User: How does a small protein grip a site that mixes an exposed strand edge, greasy side chains and charges? The target is an F-box domain-containing protein from Sphaerobolus stellatus, perhaps one domain of it, and the design is an 84-residue minibinder.

Target: MRTYNWDFLDLFDGPKLQALTIARRTPINPCPLRDITFPHFTCLTRLKLSCFKIDHIAVDQITKACPKLEELVFFLCRVKSFLGDDEDTCRLLEMGIRCVIFDGGEISARVLRKLLVRLADRAKLQPDEARIAVRAIRERGRGERNKIEKLEKEFSGIFEAILPTG

Starting binder: EELDLDTEENSKFNLTFRIRDLGDGKVKLLFKVVSKDGKVIDIVEVIIPDEDLDEEIKAYKKVLKSIIEKKGVKDVNLYIDEAD

The predicted pose of the binder on its target:
């Protein structure tokens, strides 16, 4: 299998780009997002990433590169981790993001819980601050349905799950 | 200010880059740029030797950069397909 370097992101100079969707398809091996170097997109407010493997290193890079990000969508992504063990590495909790969506991919209830607990704690400490909404739409993680439904009840007001019936 | 809506629509692009390995030391490349209203701005489809791939990608990036700068692109859908 030949691997090609597709560093086209440097074409989109940071001050002007406001919305970006990246879909990368390889037949068998979804790309680890941490292998992509993000330019400094100082005005980007919407980012959608399709068919990637996601870990906390990649999330940290996105938050550093996209300081004005308001909406982050992971479509058909496999999320291994989202927040690191070191709280200093997760800028998501401190930026102006309003919405994080996991659509059609795989994410464990454990990873979701770690994110939701921290968002809930922040909401208690700063009740007038804009809230981050988290959604799991068409989540396909095996054996996670009941756990994710419990998270929706536990974190009502910040988390919504729209799971397939069947 | 009706032109603001037209300007916003024209600033969104769908970019498709596809590589297909032909299995004989050659690859088939597709570079396609489409405005949001469905008009094809540019399309290049070529078969090249494997060793020329990096130079061909580099050459097209220059073409694409000119298109992006001229149009003032603010919203991009980038699709990269490495099937086969």
């Amino acid at each position: 299998m030949r691997t090609y370097n597709w560093d086209f992101l440097d074409l989109f100079d940071g001050p002007k780009l406001q919305a970006l969707t990246i879909a990368r398809r390889t037949p068998i091996n979804p790309c680890p997002l941490r292998d992509i170097t993000f330019p400094h997109f100082t005005c980007l407010t919407r980012l959608k990433l399709s068919c990637f493997k996601i870990d906390h290193i990649a999330v940290d890079q996105i938050t550093k590169a996209c300081p004005k990000l308001e909406e982050l969508v992971f479509f058909l992504c496999r999320v291994k981790s989202f927040l690191g063990d070191d709280e200093d590495t997760c800028r998501l909790l401190e930026m102006g993001i309003r919405c994080v969506i996991f659509d059609g991919g795989e994410i464990s209830a454990r990873v979701l819980r770690k994110l939701l607990v921290r968002l809930a704690d922040r909401a208690k400490l700063q009740p007038d601050e804009a809230r981050i909404a988290v959604r799991a739409i068409r989540e396909r993680g095996r054996g996670e349905r009941n756990k994710i439904e419990k998270l929706e009840k536990e974190f009502s007001g910040i988390f919504e799950a729209i799971l397939p019936t069947g | 200010e009706e032109l603001d809506l037209d300007t916003e629509e024209n600033s969104k692009f769908n970019l498709t880059f596809r590589i297909r390995d032909l299995g004989d030391g050659k690859v088939k490349l597709l570079f396609k740029v489409v405005s949001k209203d469905g008009k094809v701005i540019d399309i290049v489809e070529v078969i090249i030797p494997d060793e020329d791939l990096d130079e061909e990608i580099k050459a097209y990036k220059k073409v694409l950069k000119s298109i992006i700068e001229k149009k003032g692109v603010k919203d991009v859908n980038l699709y990269i397909d490495e099937a086969d």

Advisor: Every structure and outcome here is computed, not measured in a lab. The binder's fourth strand pairs with the target's backbone from A19 to R25, while its first strand and first helix cover target W6, F8, L11 and F12. Each trial mutates the best design so far and is compared with it.

User: Trial 1 is L53D+Y79A+D81N+A83L. L53 touches target Y4, Y79 touches A23, D81 salt-bridges R25, and A83 grazes R25 and P27. Is the predicted effect positive, negative or null?

Advisor: Strongly negative, most likely. No reliable complex emerges. Lost nonpolar contacts and a lost charge pair could both contribute.

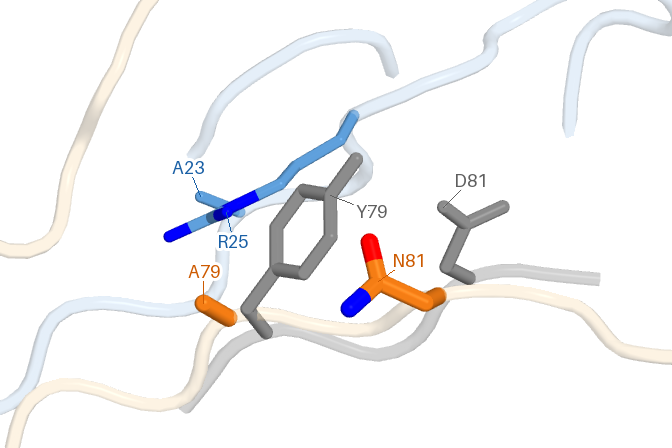
Y79A and D81N beside target A23 and R25, with old side chains gray, new ones orange and target residues blue. Each close-up shows one of several predicted models, with close polar atoms joined by dashes; some don't hold up in repeat predictions, and the text doesn't count them.

User: Trial 2 is L64V+D81K+E82G+A83I. L64 touches target L11, and E82 hydrogen-bonds to W6 and R25's backbone and salt-bridges R24. Does predicted affinity drop?

Advisor: Yes, it drops. V64 keeps target L11 and I83 reaches Y4 and W6, but K81 and G82 hold nothing steadily. Removing both acids beside target arginines probably hurts.

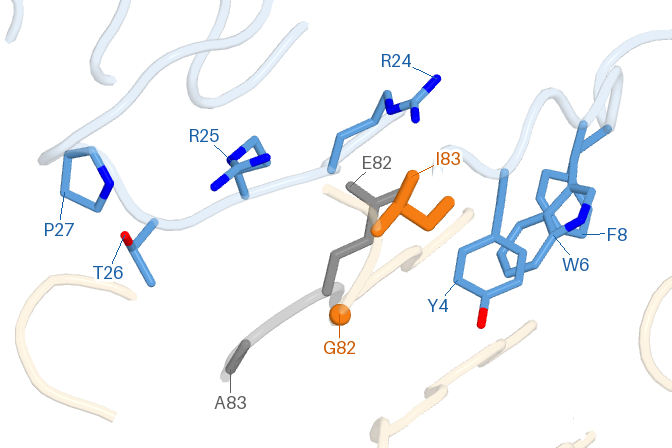
E82G and A83I near target Y4, W6, R24 and R25.

User: Trial 3 is D75I+D81W, replacing acids that contact target A19 and R25. Does it bind less well?

Advisor: Yes, less well, as predicted. The binder shifts: I75 meets target F12, W81 meets A23, and binder K74 loses its backbone bonds. The new greasy contacts apparently cannot repay the disturbed pairing.

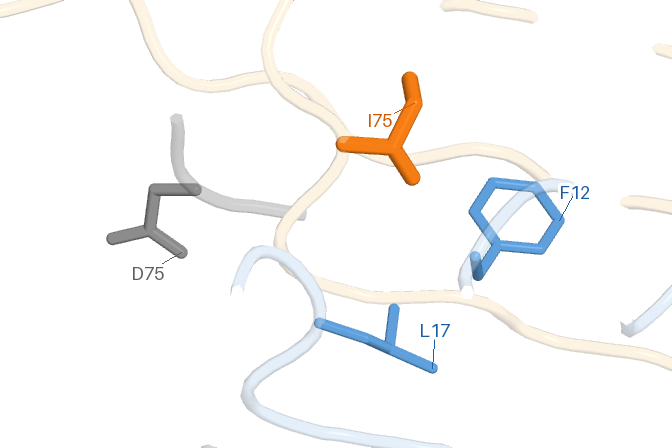
D75I near target F12 and L17, with the old binder overlaid on the new pose.

User: Trial 4 is K65R+D84N. K65 lies against target L11, while D84 has no stable partner. What is the net effect?

Advisor: A predicted gain, so both mutations carry forward. R65 still touches target L11, N84 stays free, and binder Y79 adds contact with target R25. These small differences don't clearly explain the gain.

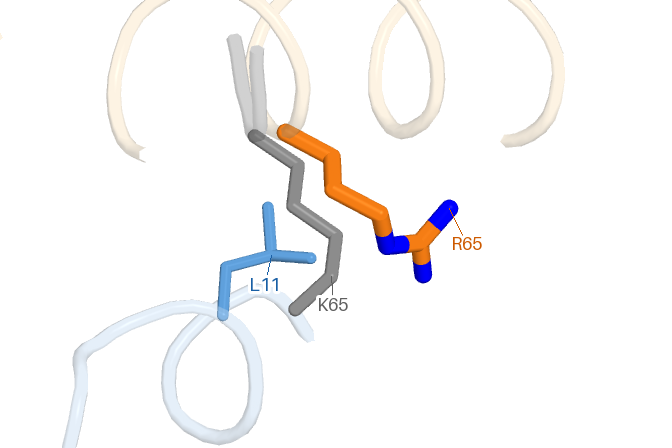
K65R beside target L11.

User: Trial 5 is F17M+I68L+D75V+L78K. F17 covers target W6 and F8, I68 covers L11 and F12, D75 touches A19, and L78 backbone-pairs with T21 and A23. Which way does binding move?

Advisor: Sharply downward in the prediction. The binder docks differently, with M17 taking over the backbone bonds to target T21 and A23, and K78 disengaged. Lysine may be unwelcome on the strand's greasy face.

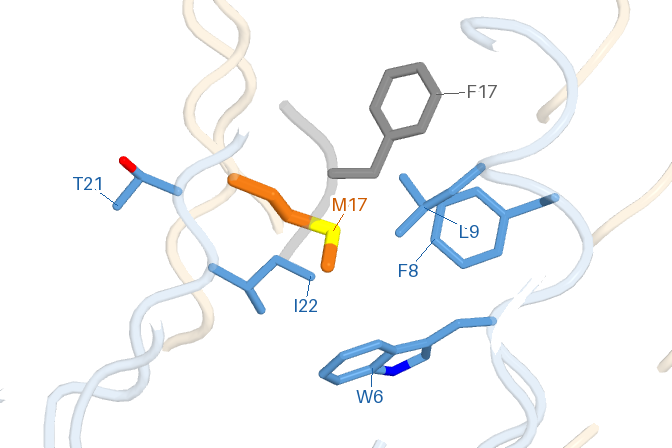
F17M near target F8, L9, T21 and I22, with the old binder overlaid on the new pose.

User: Trial 6 is L15Y+I19F+V76N+L78F. L15 touches target F12, I19 touches Y4 and W6, V76 nestles among F12, L17 and L20, and L78 pairs with the strand. How would you rate it?

Advisor: Very negative for predicted affinity. F78 reaches target F8, L9 and F12, but N76 loses L20, F19 loses W6, and binder E82 loses its backbone bond. Crowding and a polar group in a greasy pocket are plausible causes.

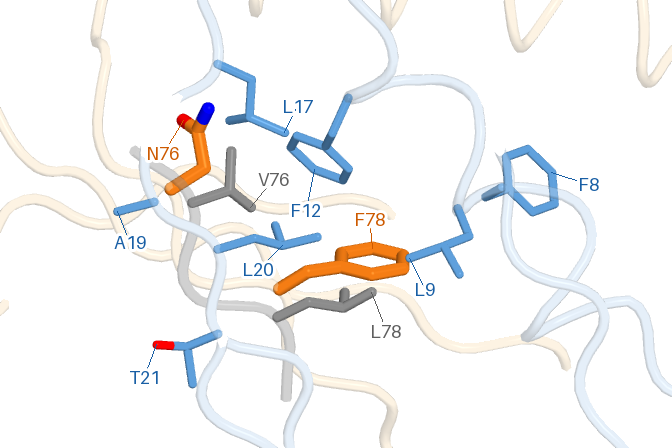
V76N and L78F among target F8, L9, F12, L17 and L20.

User: Trial 7 is K74S+L78F+I80D+E82I. K74 backbone-pairs with target Q18 and A19, L78 with T21 and A23, and I80 and E82 both contact W6 and R24. Is affinity lost?

Advisor: Yes, heavily, by prediction. S74 and F78 stay paired and D80 salt-bridges target R24, but neither D80 nor I82 touches W6. Relocating the acid seems a poor trade for covering that ring.

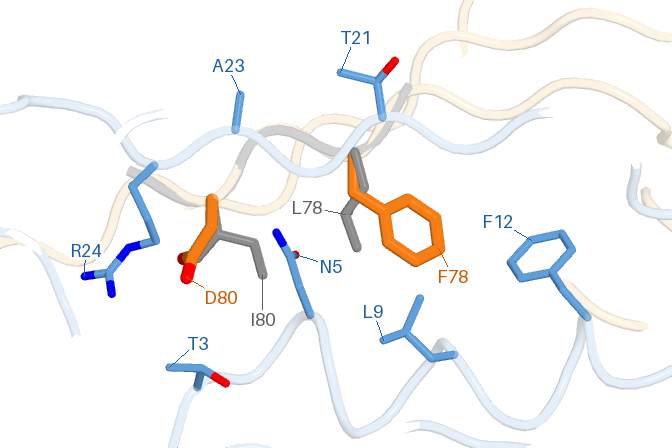
L78F and I80D near target N5, L9, F12 and R24.

User: Trial 8 is D81M+E82V. D81 now only brushes target R25, while E82 holds W6, R24 and R25. Is binding weaker?

Advisor: Yes, it is predicted to be far weaker, with no dependable pose. Valine cannot make glutamate's side-chain bonds, making E82V the likelier culprit, though it isn't tested alone.

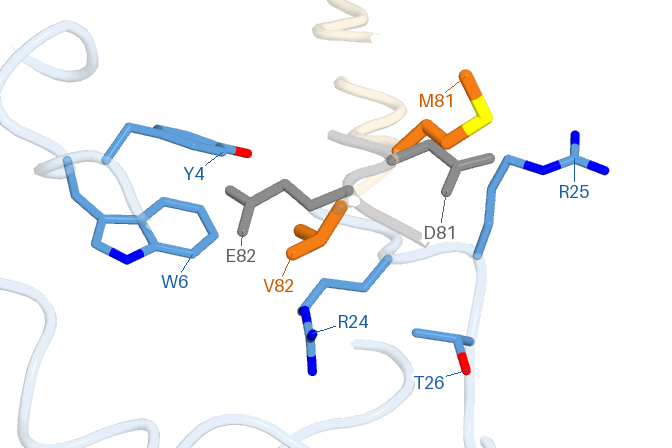
E82V and D81M near target W6, R24 and R25.

User: Trial 9 is Y79N+I80A+E82N+A83G. These positions contact target W6 and the stretch from A23 to R25, with A83 barely involved. What is the net result?

Advisor: A large predicted loss. A80 touches target N5 and W6 but loses its backbone bonds, and the other three make little or no contact. The strand's end appears to peel away.

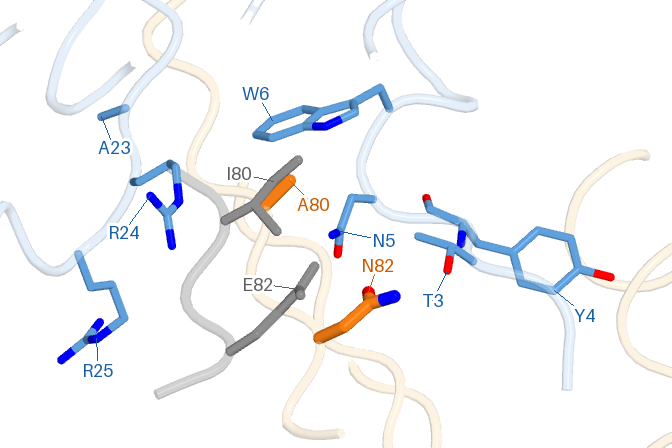
I80A and E82N near target N5, W6, R24 and R25.

User: Trial 10 is L53I+R65M+Y79W+E82R. L53 touches target Y4, R65 touches L11, Y79 touches A23 and R25, and E82 pairs with R24. In which direction does binding go?

Advisor: Predicted binding falls steeply. I53 and M65 keep their partners, but W79 loses target R25, and R82 bonds to R2's backbone instead. Repulsion from target R24 may redirect it.

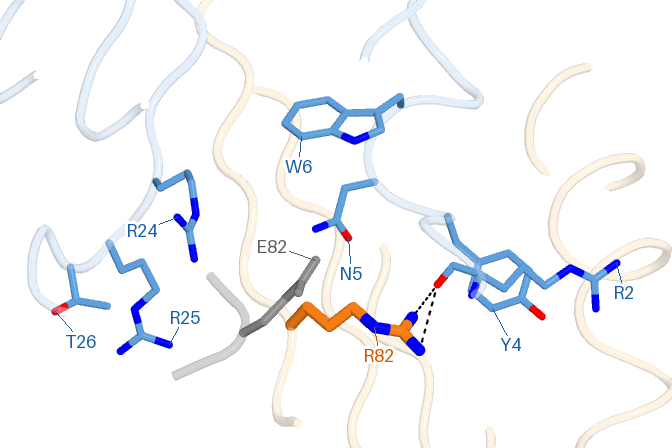
E82R near target R2, W6 and R24.

User: Trial 11 is F17M+R65F+N77L+I80L. F17 and I80 share target W6, R65 touches L11, and N77 hydrogen-bonds to T21. Positive, negative or null?

Advisor: Strongly negative, the prediction suggests. M17 loses target W6, F65 scarcely reaches L11, L77 loses the hydrogen bond, and L80 loses R24 and its backbone bond to R25. Greasiness without the matching shape seems insufficient.

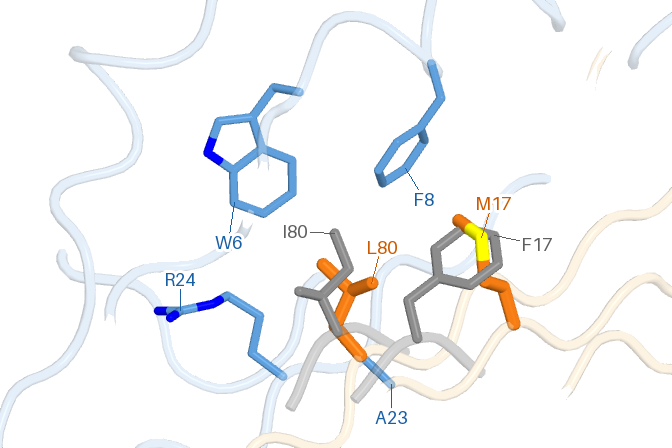
I80L and F17M near target W6, F8 and R24.

User: Trial 12 is F17H+K61H+L78R+E82D. F17 covers target W6 and F8, K61 bonds to D7 and D10, and L78 and E82 pair with the strand. Does it lose affinity?

Advisor: Yes, a large loss is predicted, and no convincing complex forms. Polar groups enter the greasy face while two salt-bridging side chains shorten, so the blame cannot be assigned.

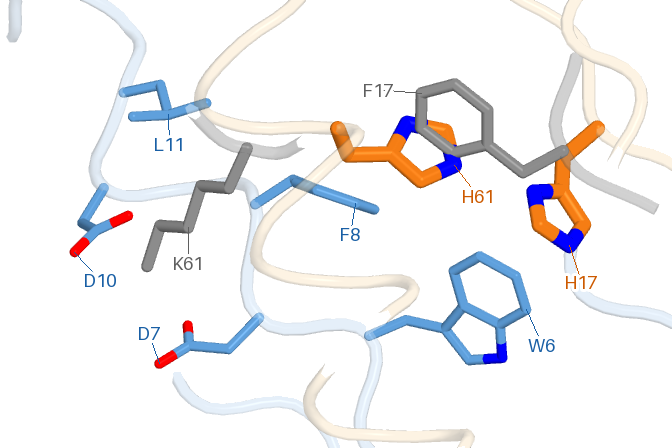
K61H and F17H near target W6, D7, F8 and D10, with the variant overlaid on the earlier design's pose.

User: Trial 13 is V76K+I80L. V76 sits against target F12, L17 and L20, and I80 against W6 and R24. Does it bind less well?

Advisor: Yes, much less well in the prediction, with no trustworthy pose. Burying lysine's charge is probably costly, and leucine suits a strand less than isoleucine does.

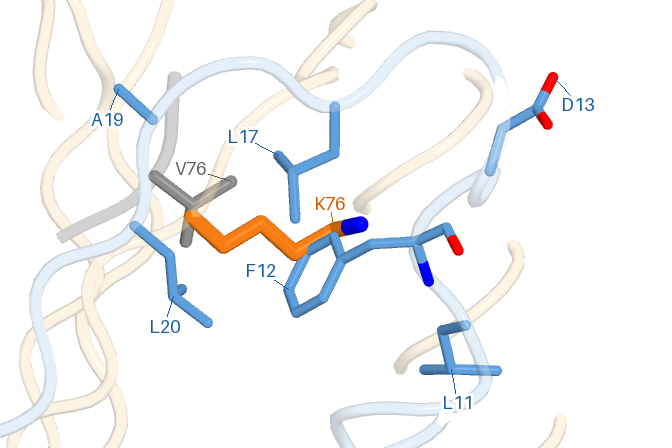
V76K near target F12, L17 and L20, with the variant overlaid on the earlier design's pose.

User: Trial 14 is D50S+V76I. D50 has no steady partner, and V76 occupies that same pocket. What is the net effect?

Advisor: A large loss in predicted binding. I76 keeps valine's contacts, yet binder I68 loses target L11 and binder E82 loses its backbone bond. The extra methyl might nudge the strand, but D50S could also matter.

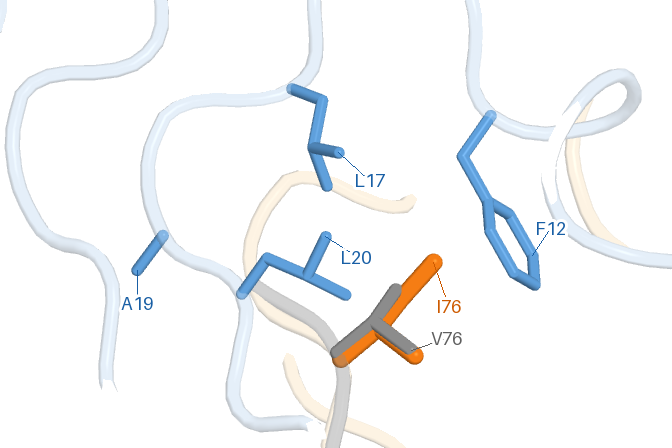
V76I among target F12, L17, A19 and L20.

User: Trial 15 is I19L+K74I+L78I+D81Y. I19 touches target Y4 and W6, K74 and L78 make backbone bonds, and D81 brushes R25. Which way does binding move?

Advisor: Upward: predicted binding improves, and all four mutations are kept. With the backbone bonds intact, I74 adds packing against target Q18, I78 against L20 and Y81 against R25. L19 retains only W6, and binder V76 gives up target L20. Strand-favoring, beta-branched isoleucines may help, though no mutation is isolated.

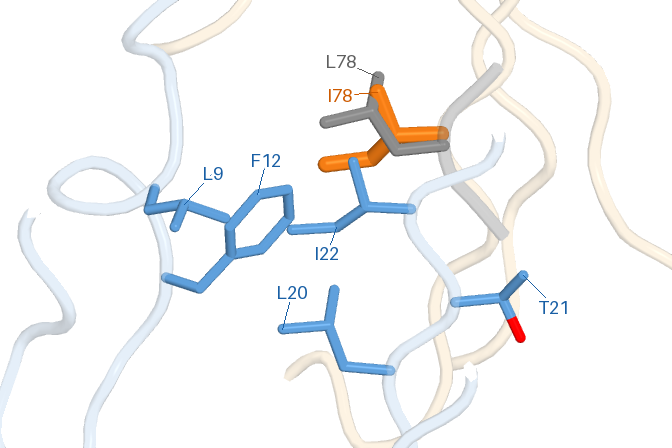
L78I among target L9, F12, L20, T21 and I22.

User: Which design is best overall?

Advisor: The one carrying I19L+K65R+K74I+L78I+D81Y+D84N, which is predicted to bind far better than the start, with a confidently modelled interface.

Final binder: EELDLDTEENSKFNLTFRLRDLGDGKVKLLFKVVSKDGKVIDIVEVIIPDEDLDEEIKAYKKVLRSIIEKKGVIDVNIYIYEAN

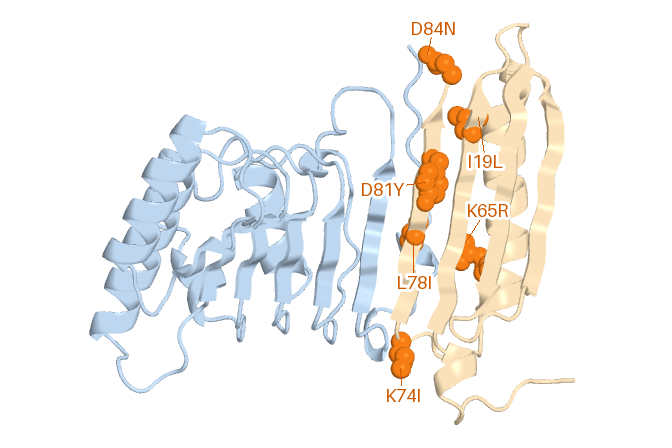
The final complex, with the target pale blue, the binder pale orange and changed side chains as orange spheres.

User: What does this target want from a binder?

Advisor: The predictions favor unbroken backbone pairing from binder position 74 to 82, along target Q18 to R25. On that strand they favor compact, branched side chains at V76, I78 and I80, N77 to bond with target T21, and E82 to hold target W6 and R24. Position 81 needs no acid, since tyrosine can lie against target R25.

Beside the strand, binder F17, L19, I57, L64 and I68 cover the greasy patch of target W6, F8, L11 and F12, while binder K61 pairs with target D10.

The predictions disfavor variants with charge at 76, 78 or 80, phenylalanine at 78, or any tested replacement of F17, V76, I80 or E82. Because the mutations come in groups, these preferences remain inferences.